Mutating a minibinder against a STAS domain-containing protein

The target was a STAS domain-containing protein from Gammaproteobacteria.

Target sequence: MGAAPGETNLPRAKIERQDTRTYGVHGAMTFDSVTDLWRQSMDMFSGETVLQIDLAQVTHTDSAGLALLVEWMREASRQGARIDFLHLPAQMLALAEAANFEQALAGKRGLATS

Starting binder sequence: SIEEEIKELAEEVLKEKDGTFASFYLFAMIEKIIKENAKVNPEAAKKFKKLKKEVIKKYIKRVLKEMEEEEEEEEQ

This is the structural model for those sequences.
Amino acid sequence: MGAAPGETNLPRAKIERQDTRTYGVHGAMTFDSVTDLWRQSMDMFSGETVLQIDLAQVTHTDSAGLALLVEWMREASRQGARIDFLHLPAQMLALAEAANFEQALAGKRGLATS
Amino acid sequence: SIEEEIKELAEEVLKEKDGTFASFYLFAMIEKIIKENAKVNPEAAKKFKKLKKEVIKKYIKRVLKEMEEEEEEEEQ
Repeated sequence: MGAAPGETNLPRAKIERQDTRTYGVHGAMTFDSVTDLWRQSMDMFSGETVLQIDLAQVTHTDSAGLALLVEWMREASRQGARIDFLHLPAQMLALAEAANFEQALAGKRGLATS
Repeated sequence: SIEEEIKELAEEVLKEKDGTFASFYLFAMIEKIIKENAKVNPEAAKKFKKLKKEVIKKYIKRVLKEMEEEEEEEEQ
């Protein structure tokens, strides 16, 4: 018996470049993976002015996953880049709504005007 | 109380210039506390879920404000 169900190595959460400005996140975006995903993501901020993060392949997320998304926005802002999130998982959108974060995700930097 | 300690930790996390990993640690701790209590003390898990929402809200609000301030500094 080589492996029971669930003993097969689960695919690691990873970031893959899909094209010049678009990166796909695969796997779980949770407290177990966010540090590794953050380290993988450092290339994304190498001077690009517009980034797209595709979350269609994210299988599960939690509040740490939302924190990763927020930290990506912060880093993009520090680099003078715009970041857009595509195909937000319903769980992540629900967390963002509870935190009044939905407007920031709508492609504007939120409430920076006055 | 533990709620107050978590809120204080969240504020400390946001004080750090390189607070990214501290932020991940904060939410990992909260998620683990909820998971640990889900079966043995469901009422405590509900309280921590409410605390989680409050901490997320504070964290996001402060990060968005920080982003706004950094944008102004880059103007020079």

Every structure and effect reported here was predicted by computer rather than measured.

1. Carrying Phe27Tyr+Val63Ile, the modelled complex appeared far less stable than with the starting binder, which remained the parent sequence. Binder Phe27, in helix 2, had rested on target Ser63, Ala64 and Ala67, and binder Val63, in helix 3, on target Val70 and Arg74. The mutant could not be placed reliably, so crowding by the added hydroxyl or methyl group was only a guess.

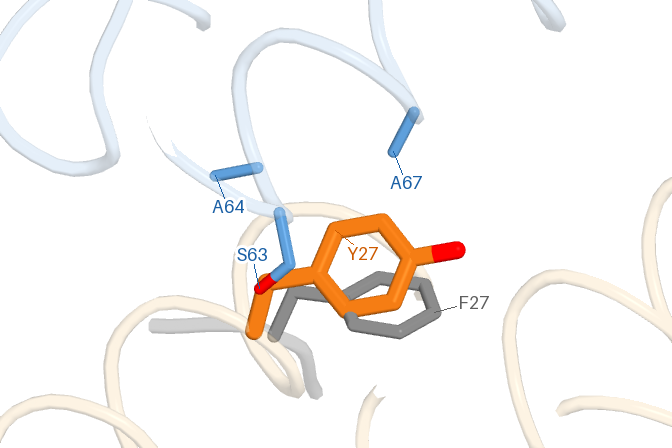
Phe27Tyr overlaid on the parent pose, with the old side chain gray, the new one orange, and target Ser63, Ala64 and Ala67 blue. In every panel, a dashed line is a polar contact in that particular model; the text counts only contacts that most of the models share.

2. Phe24Tyr+Phe27Tyr+Met67Phe seemed to leave predicted affinity far lower. Binder Phe24 had occupied a largely nonpolar patch around target Val34, Trp38, Ala67 and Leu68, while binder Met67 lay against target Met73, Arg74 and Ser77. No trustworthy pose emerged. Burying a hydroxyl without a partner is costly, and the recurrence of Phe27Tyr made it a suspect.

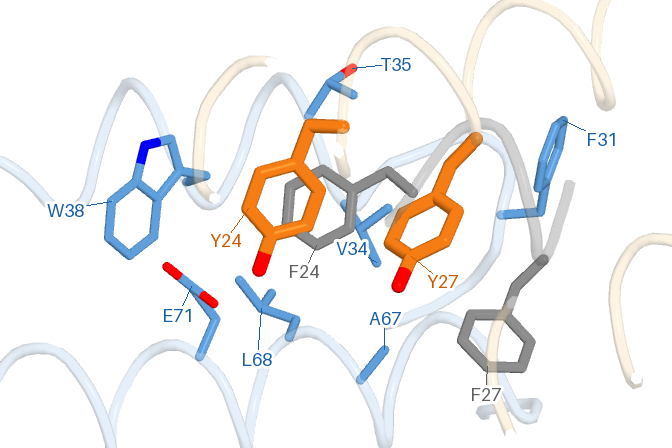
Phe24Tyr and Phe27Tyr beside target Phe31, Val34, Trp38, Ala67 and Leu68.

3. Phe27Glu+Ala28Leu+Glu31Gln+Glu74Tyr was predicted to be strongly unfavorable for binding. Binder Ala28 had touched target Phe31, binder Glu31 had hydrogen-bonded to the side chain and backbone of target Ser63, and binder Glu74 had no lasting contact. The new geometry was uncertain, but replacing the ring at binder position 27 with a charge probably suited the target's alanines poorly.

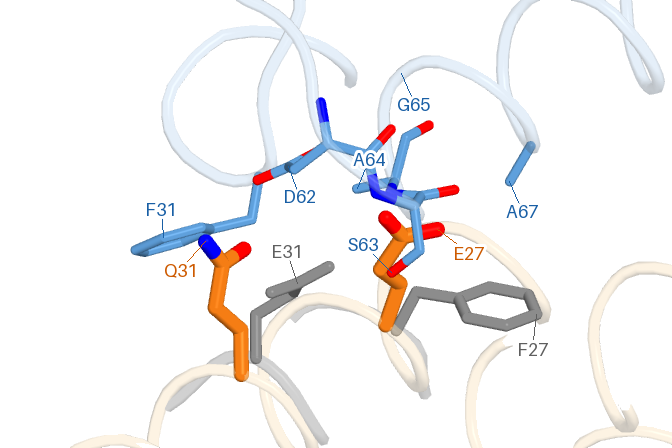
Glu31Gln and Phe27Glu overlaid on the parent pose, near target Phe31, Asp62, Ser63, Ala64 and Ala67.

4. With Ala28Gly+Glu66Asp, the binder was expected to bind more avidly, and this became the parent sequence. Oddly, both positions lost contact: Gly28 only grazed target Phe31 and Ala64, and the shorter Asp66 gave up a salt bridge to target Arg74. Elsewhere, binder Asp18 gained a salt bridge to target Arg78 and binder Ile60 reached target Leu66, although binder Met67 left target Ser77. A small resettling of the binder may have explained the gain.

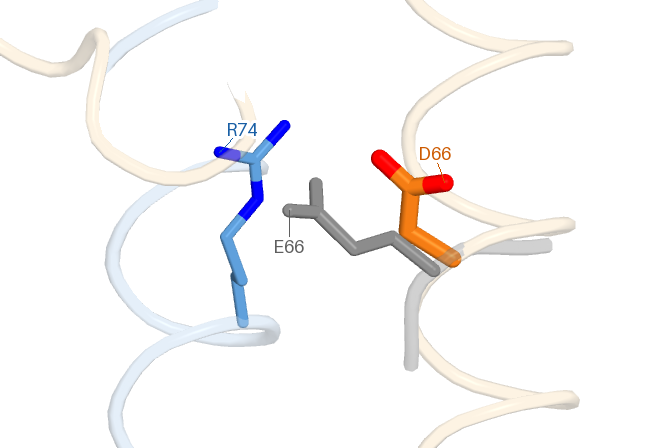
Glu66Asp next to target Arg74.

5. With Phe21Glu+Ser23Val+Ile56Met+Glu72Gly in place, predicted binding was better, and all four were carried forward. Binder Phe21 had lain across target Thr35, Trp38 and Arg39; Glu21 still touched the threonine and formed a salt bridge with the arginine. The longer Met56 kept target Ser63 and added Leu66. Binder Val23 merely brushed the target and Gly72 had no stable contact, so the charge pair and the methionine's reach were the likelier contributors.

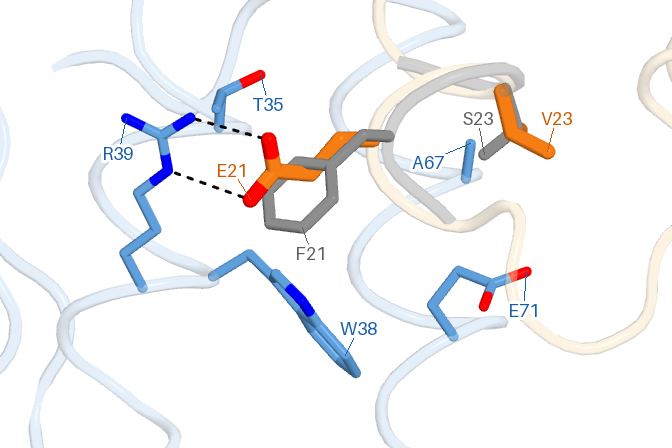
Phe21Glu and Ser23Val with target Thr35, Trp38, Arg39, Ala67 and Glu71.

6. Carrying Met67Ile+Glu70Gln, the modelled complex appeared about as stable as with the parent sequence, which was retained. Ile67 covered target Met73, Arg74 and Ser77 just as methionine had. Binder position 70 exchanged a salt bridge with target Arg78 for hydrogen bonds to that residue's backbone and to target Ser77, possibly an even trade.

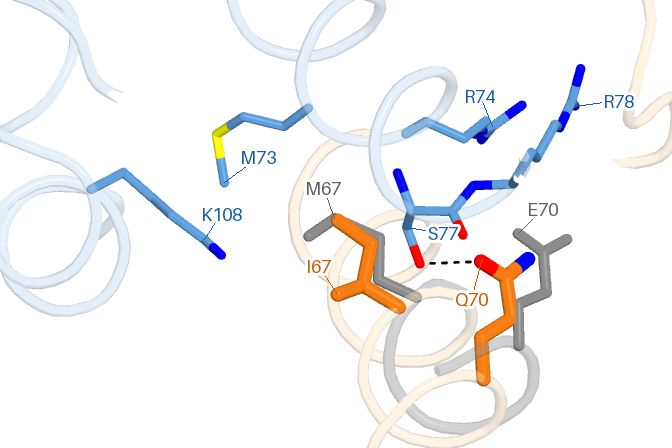
Met67Ile and Glu70Gln beside target Met73, Arg74, Ser77 and Arg78.

7. Asp18Asn+Glu31Asp+Leu64Met seemed to leave computed affinity lower. Asp31, a methylene shorter than glutamate, lost the hydrogen bonds to target Ser63 yet stayed near the negative target Asp62, presumably keeping the repulsion without the compensation. Binder Phe27 also slipped off target Ala64 and Ala67. Asn18 lost only a faint contact with target Arg78, and Met64 kept leucine's partners, target Phe101 and Ala104.

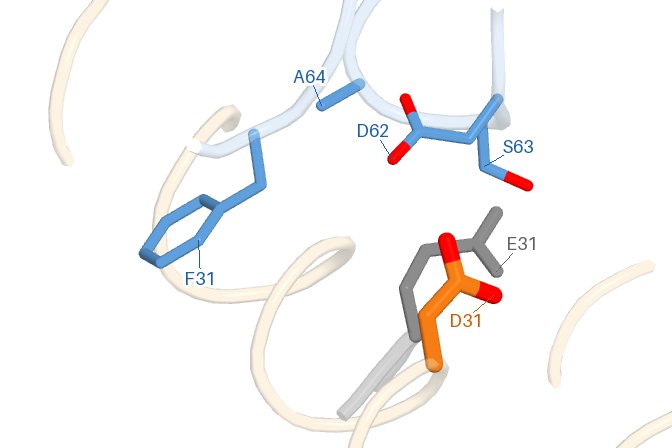
Glu31Asp among target Phe31, Asp62, Ser63 and Ala64.

8. Phe24Leu+Ile60Val+Glu70Gln was favorable for predicted binding and gave the new parent sequence. Leu24 held target Val34, Trp38, Ala67 and Leu68 while releasing the polar Thr35 and Glu71. Val60 kept target Phe101 but left Val70, and Gln70 traded its salt bridge for a hydrogen bond to target Ser77. Binder Glu21 now touched target Trp38, and binder Lys52 hydrogen-bonded to target Ser63, suggesting that smaller side chains let the helices seat better.

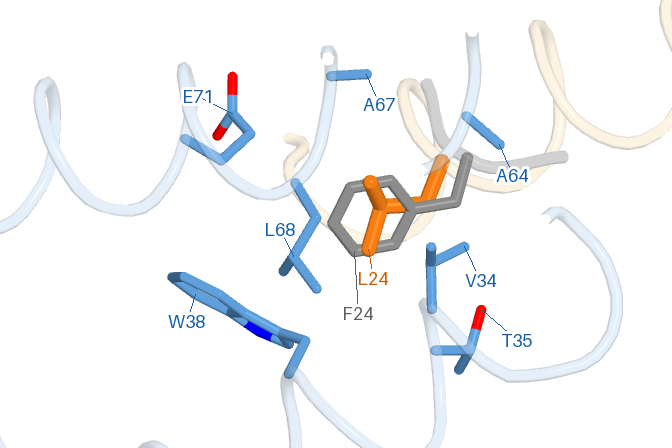
Phe24Leu against target Val34, Thr35, Trp38, Ala67, Leu68 and Glu71.

9. With Tyr59Met+Val60Leu in place, modelled binding was far worse. Binder Tyr59 had hydrogen-bonded to target Glu71 and the backbone of target Ala67, while leaning on target Val70. Methionine, lacking the hydroxyl and ring, lost those interactions. Leu60 added contacts with target Val70 and Ala99, but extra nonpolar packing apparently could not replace the tyrosine, and the bulk may itself have hurt.

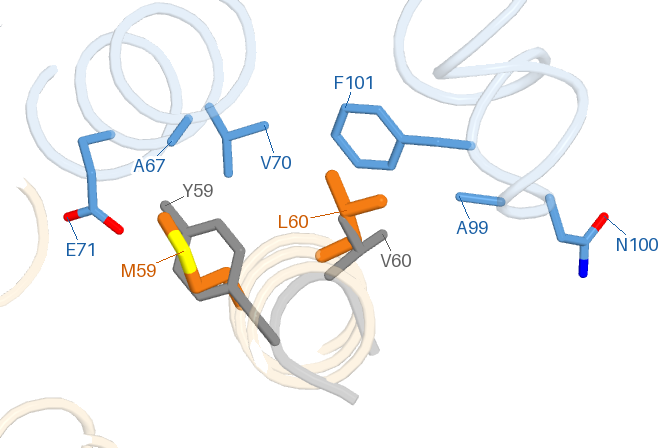
Tyr59Met and Val60Leu with target Ala67, Val70, Glu71, Ala99 and Phe101.

10. Carrying Thr20Ala+Leu24Phe+Glu31Asp, the predicted complex appeared less stable than with the parent sequence. Ala20 still touched target Trp38 and Glu71 but had no hydroxyl to bond with the glutamate. Asp31 again lost target Ser63, and binder Phe27 again left target Ala64 and Ala67. Phe24 recovered its broader footprint, so the missing hydrogen bonds were a likely cost, though a poorer fit of that ring could have contributed.

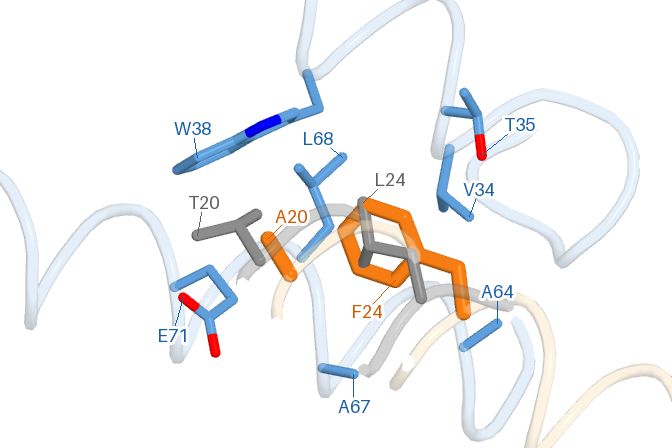
Leu24Phe and Thr20Ala near target Val34, Trp38, Ala67, Leu68 and Glu71.

11. Glu21Lys+Lys57Met+Val63Trp+Leu64Glu seemed to leave predicted affinity lower. Reversing the charge at binder position 21 removed the salt bridge to target Arg39 and the contact with target Trp38. Glu64 abandoned target Phe101, a more natural partner for leucine. Met57 stayed on target Ala99, and Trp63 spread onto target Met73, Phe101 and Ala104 without rescuing the combination.

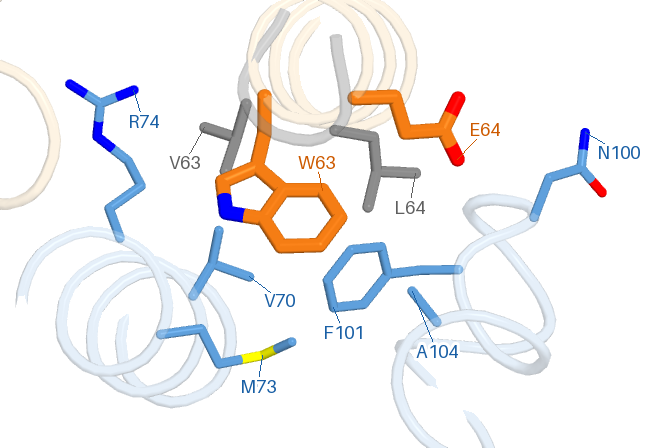
Val63Trp and Leu64Glu beside target Val70, Met73, Arg74, Asn100, Phe101 and Ala104.

12. Leu24Ala+Glu31Gln was computed to be strongly unfavorable for binding. Alanine only skimmed the patch that leucine had filled, losing target Trp38, Ala67 and Leu68. Gln31 removed the like-charge pairing with target Asp62 but also lost the hydrogen bonds to target Ser63, keeping only target Phe31. Weakening two anchors together may have explained the size of the drop.

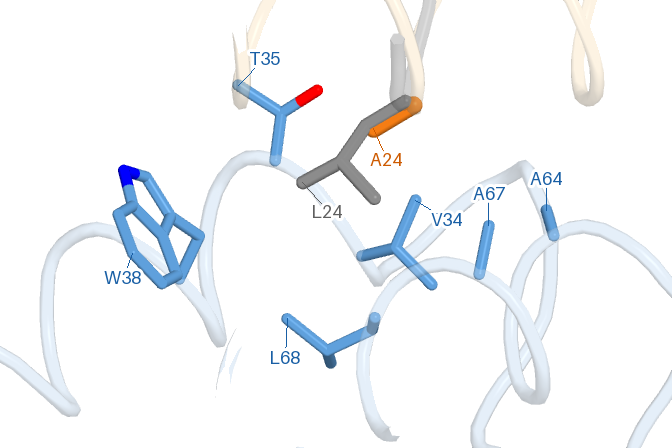
Leu24Ala facing target Val34, Thr35, Trp38, Ala64, Ala67 and Leu68.

13. With Asp18Asn+Leu24Phe+Val60Ile, the binder was expected to bind less avidly. Phe24 regained target Thr35 and Glu71, and Ile60 regained target Val70, but binder Glu21 and Glu31 lost their packing against target Trp38 and Ser63, respectively. This partial reversal of mutant 8 supported the idea that the smaller pair fitted better, although Asn18 also lost light contacts with target Arg74 and Arg78.

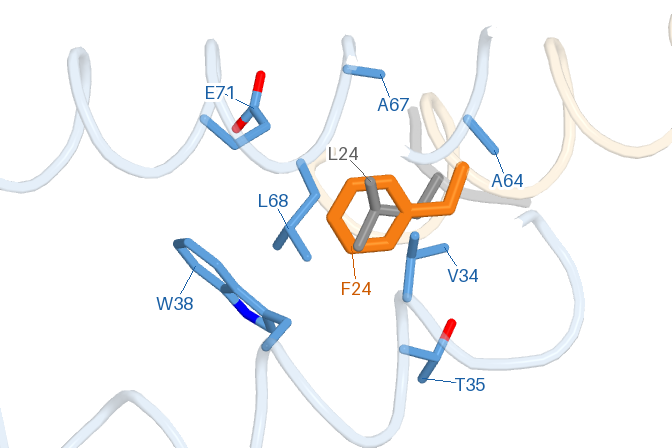
Leu24Phe among target Val34, Thr35, Trp38, Leu68 and Glu71.

14. With Thr20Trp+Lys57Tyr+Tyr59Leu+Gln70Asn in place, predicted binding was far worse. Binder Thr20 and Tyr59 had both hydrogen-bonded to target Glu71, while binder Lys57 had touched target Ala99 and binder Gln70 had bonded to target Ser77. Losing both hydroxyls and adding a bulky indole were plausible causes, but there was no dependable pose to check.

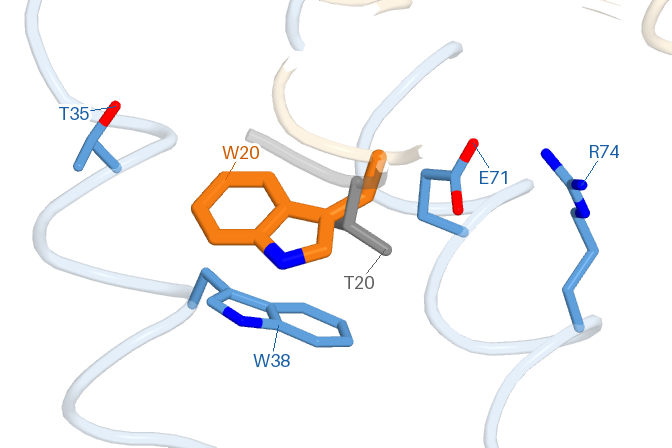
Thr20Trp near target Thr35, Trp38, Glu71 and Arg74.

15. Carrying Glu16Asp+Leu24Phe+Glu31Asp, the modelled complex appeared less stable than with the parent sequence. Binder loop position 16 had no persistent contact either way. As in mutant 10, Phe24 widened its footprint, Asp31 lost the bonds to target Ser63, and binder Lys32 left target Phe31. That pair therefore seemed costly even with binder Thr20 intact.

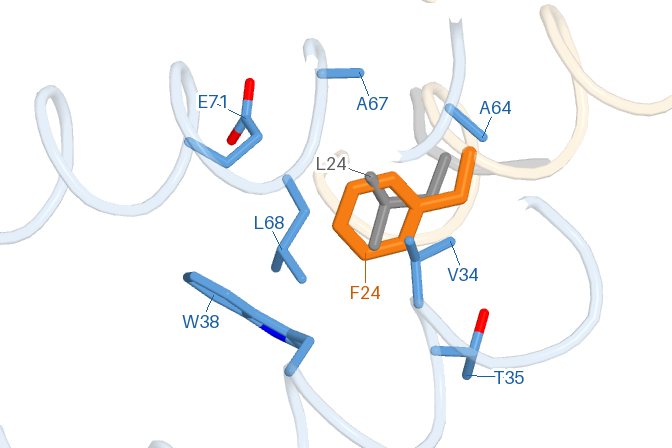
Leu24Phe beside target Val34, Trp38, Ala64, Ala67 and Leu68.

16. Glu31Trp+Met56Glu+Tyr59Gln+Leu64Phe seemed to leave predicted affinity far lower. It replaced the binder's hydrogen-bonding Glu31 and Tyr59, put a charge where Met56 had met target Leu66, and enlarged the residue facing target Phe101. The binder's placement was too uncertain to separate these effects.

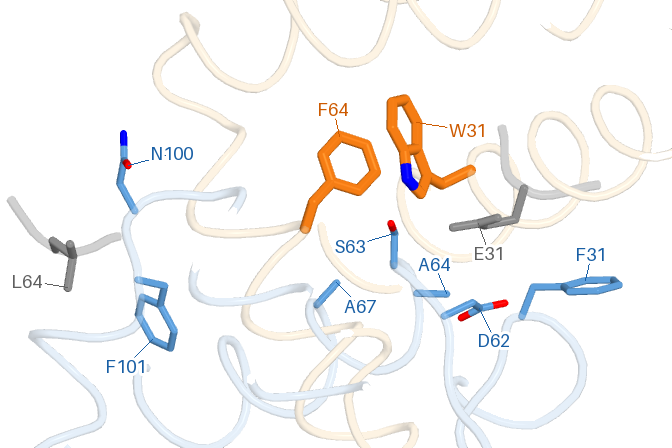
Glu31Trp and Leu64Phe overlaid on the parent pose, with target Phe31, Asp62, Ser63, Asn100 and Phe101.

The best design overall was mutant 8, predicted to bind far better than the start and with a confidently modelled interface. It carried Phe21Glu+Ser23Val+Phe24Leu+Ala28Gly+Ile56Met+Ile60Val+Glu66Asp+Glu70Gln+Glu72Gly.

Final binder sequence: SIEEEIKELAEEVLKEKDGTEAVLYLFGMIEKIIKENAKVNPEAAKKFKKLKKEVMKKYVKRVLKDMEEQEGEEEQ

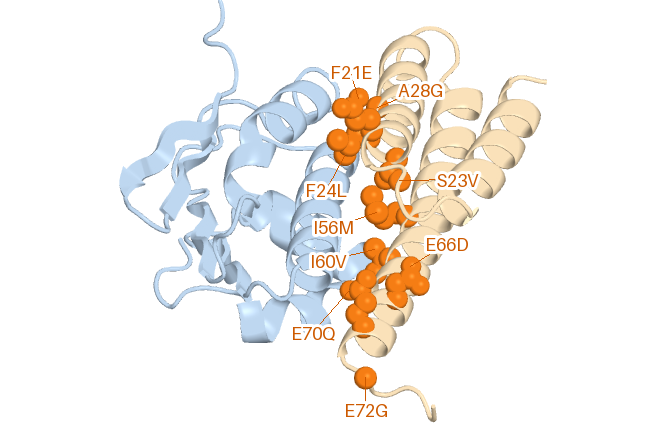
The whole final complex, with the target pale blue, the binder pale orange and side chains that differ from the start as orange spheres.

Because mutations always came in groups, preferences at single positions remained inferences. The predictions favored a nonpolar core of well-fitted side chains: binder Leu24 on target Val34, Trp38, Ala67 and Leu68, binder Phe27 over target Ala64 and Ala67, binder Met56 reaching target Leu66, and binder Val60 and Leu64 against target Phe101. Around it they favored polar groups of suitable reach: binder Glu31 bonding to target Ser63, the hydroxyls of binder Thr20 and Tyr59 meeting target Glu71, and binder Glu21 opposite target Arg39.

They disfavored combinations that put tyrosine or glutamate at binder position 27, replaced Glu31 or Tyr59, shrank Leu24 to alanine or returned it to phenylalanine, or placed a positive charge at 21 and a negative one at 64. Larger side chains often touched more of the target without the mutant improving in predicted binding.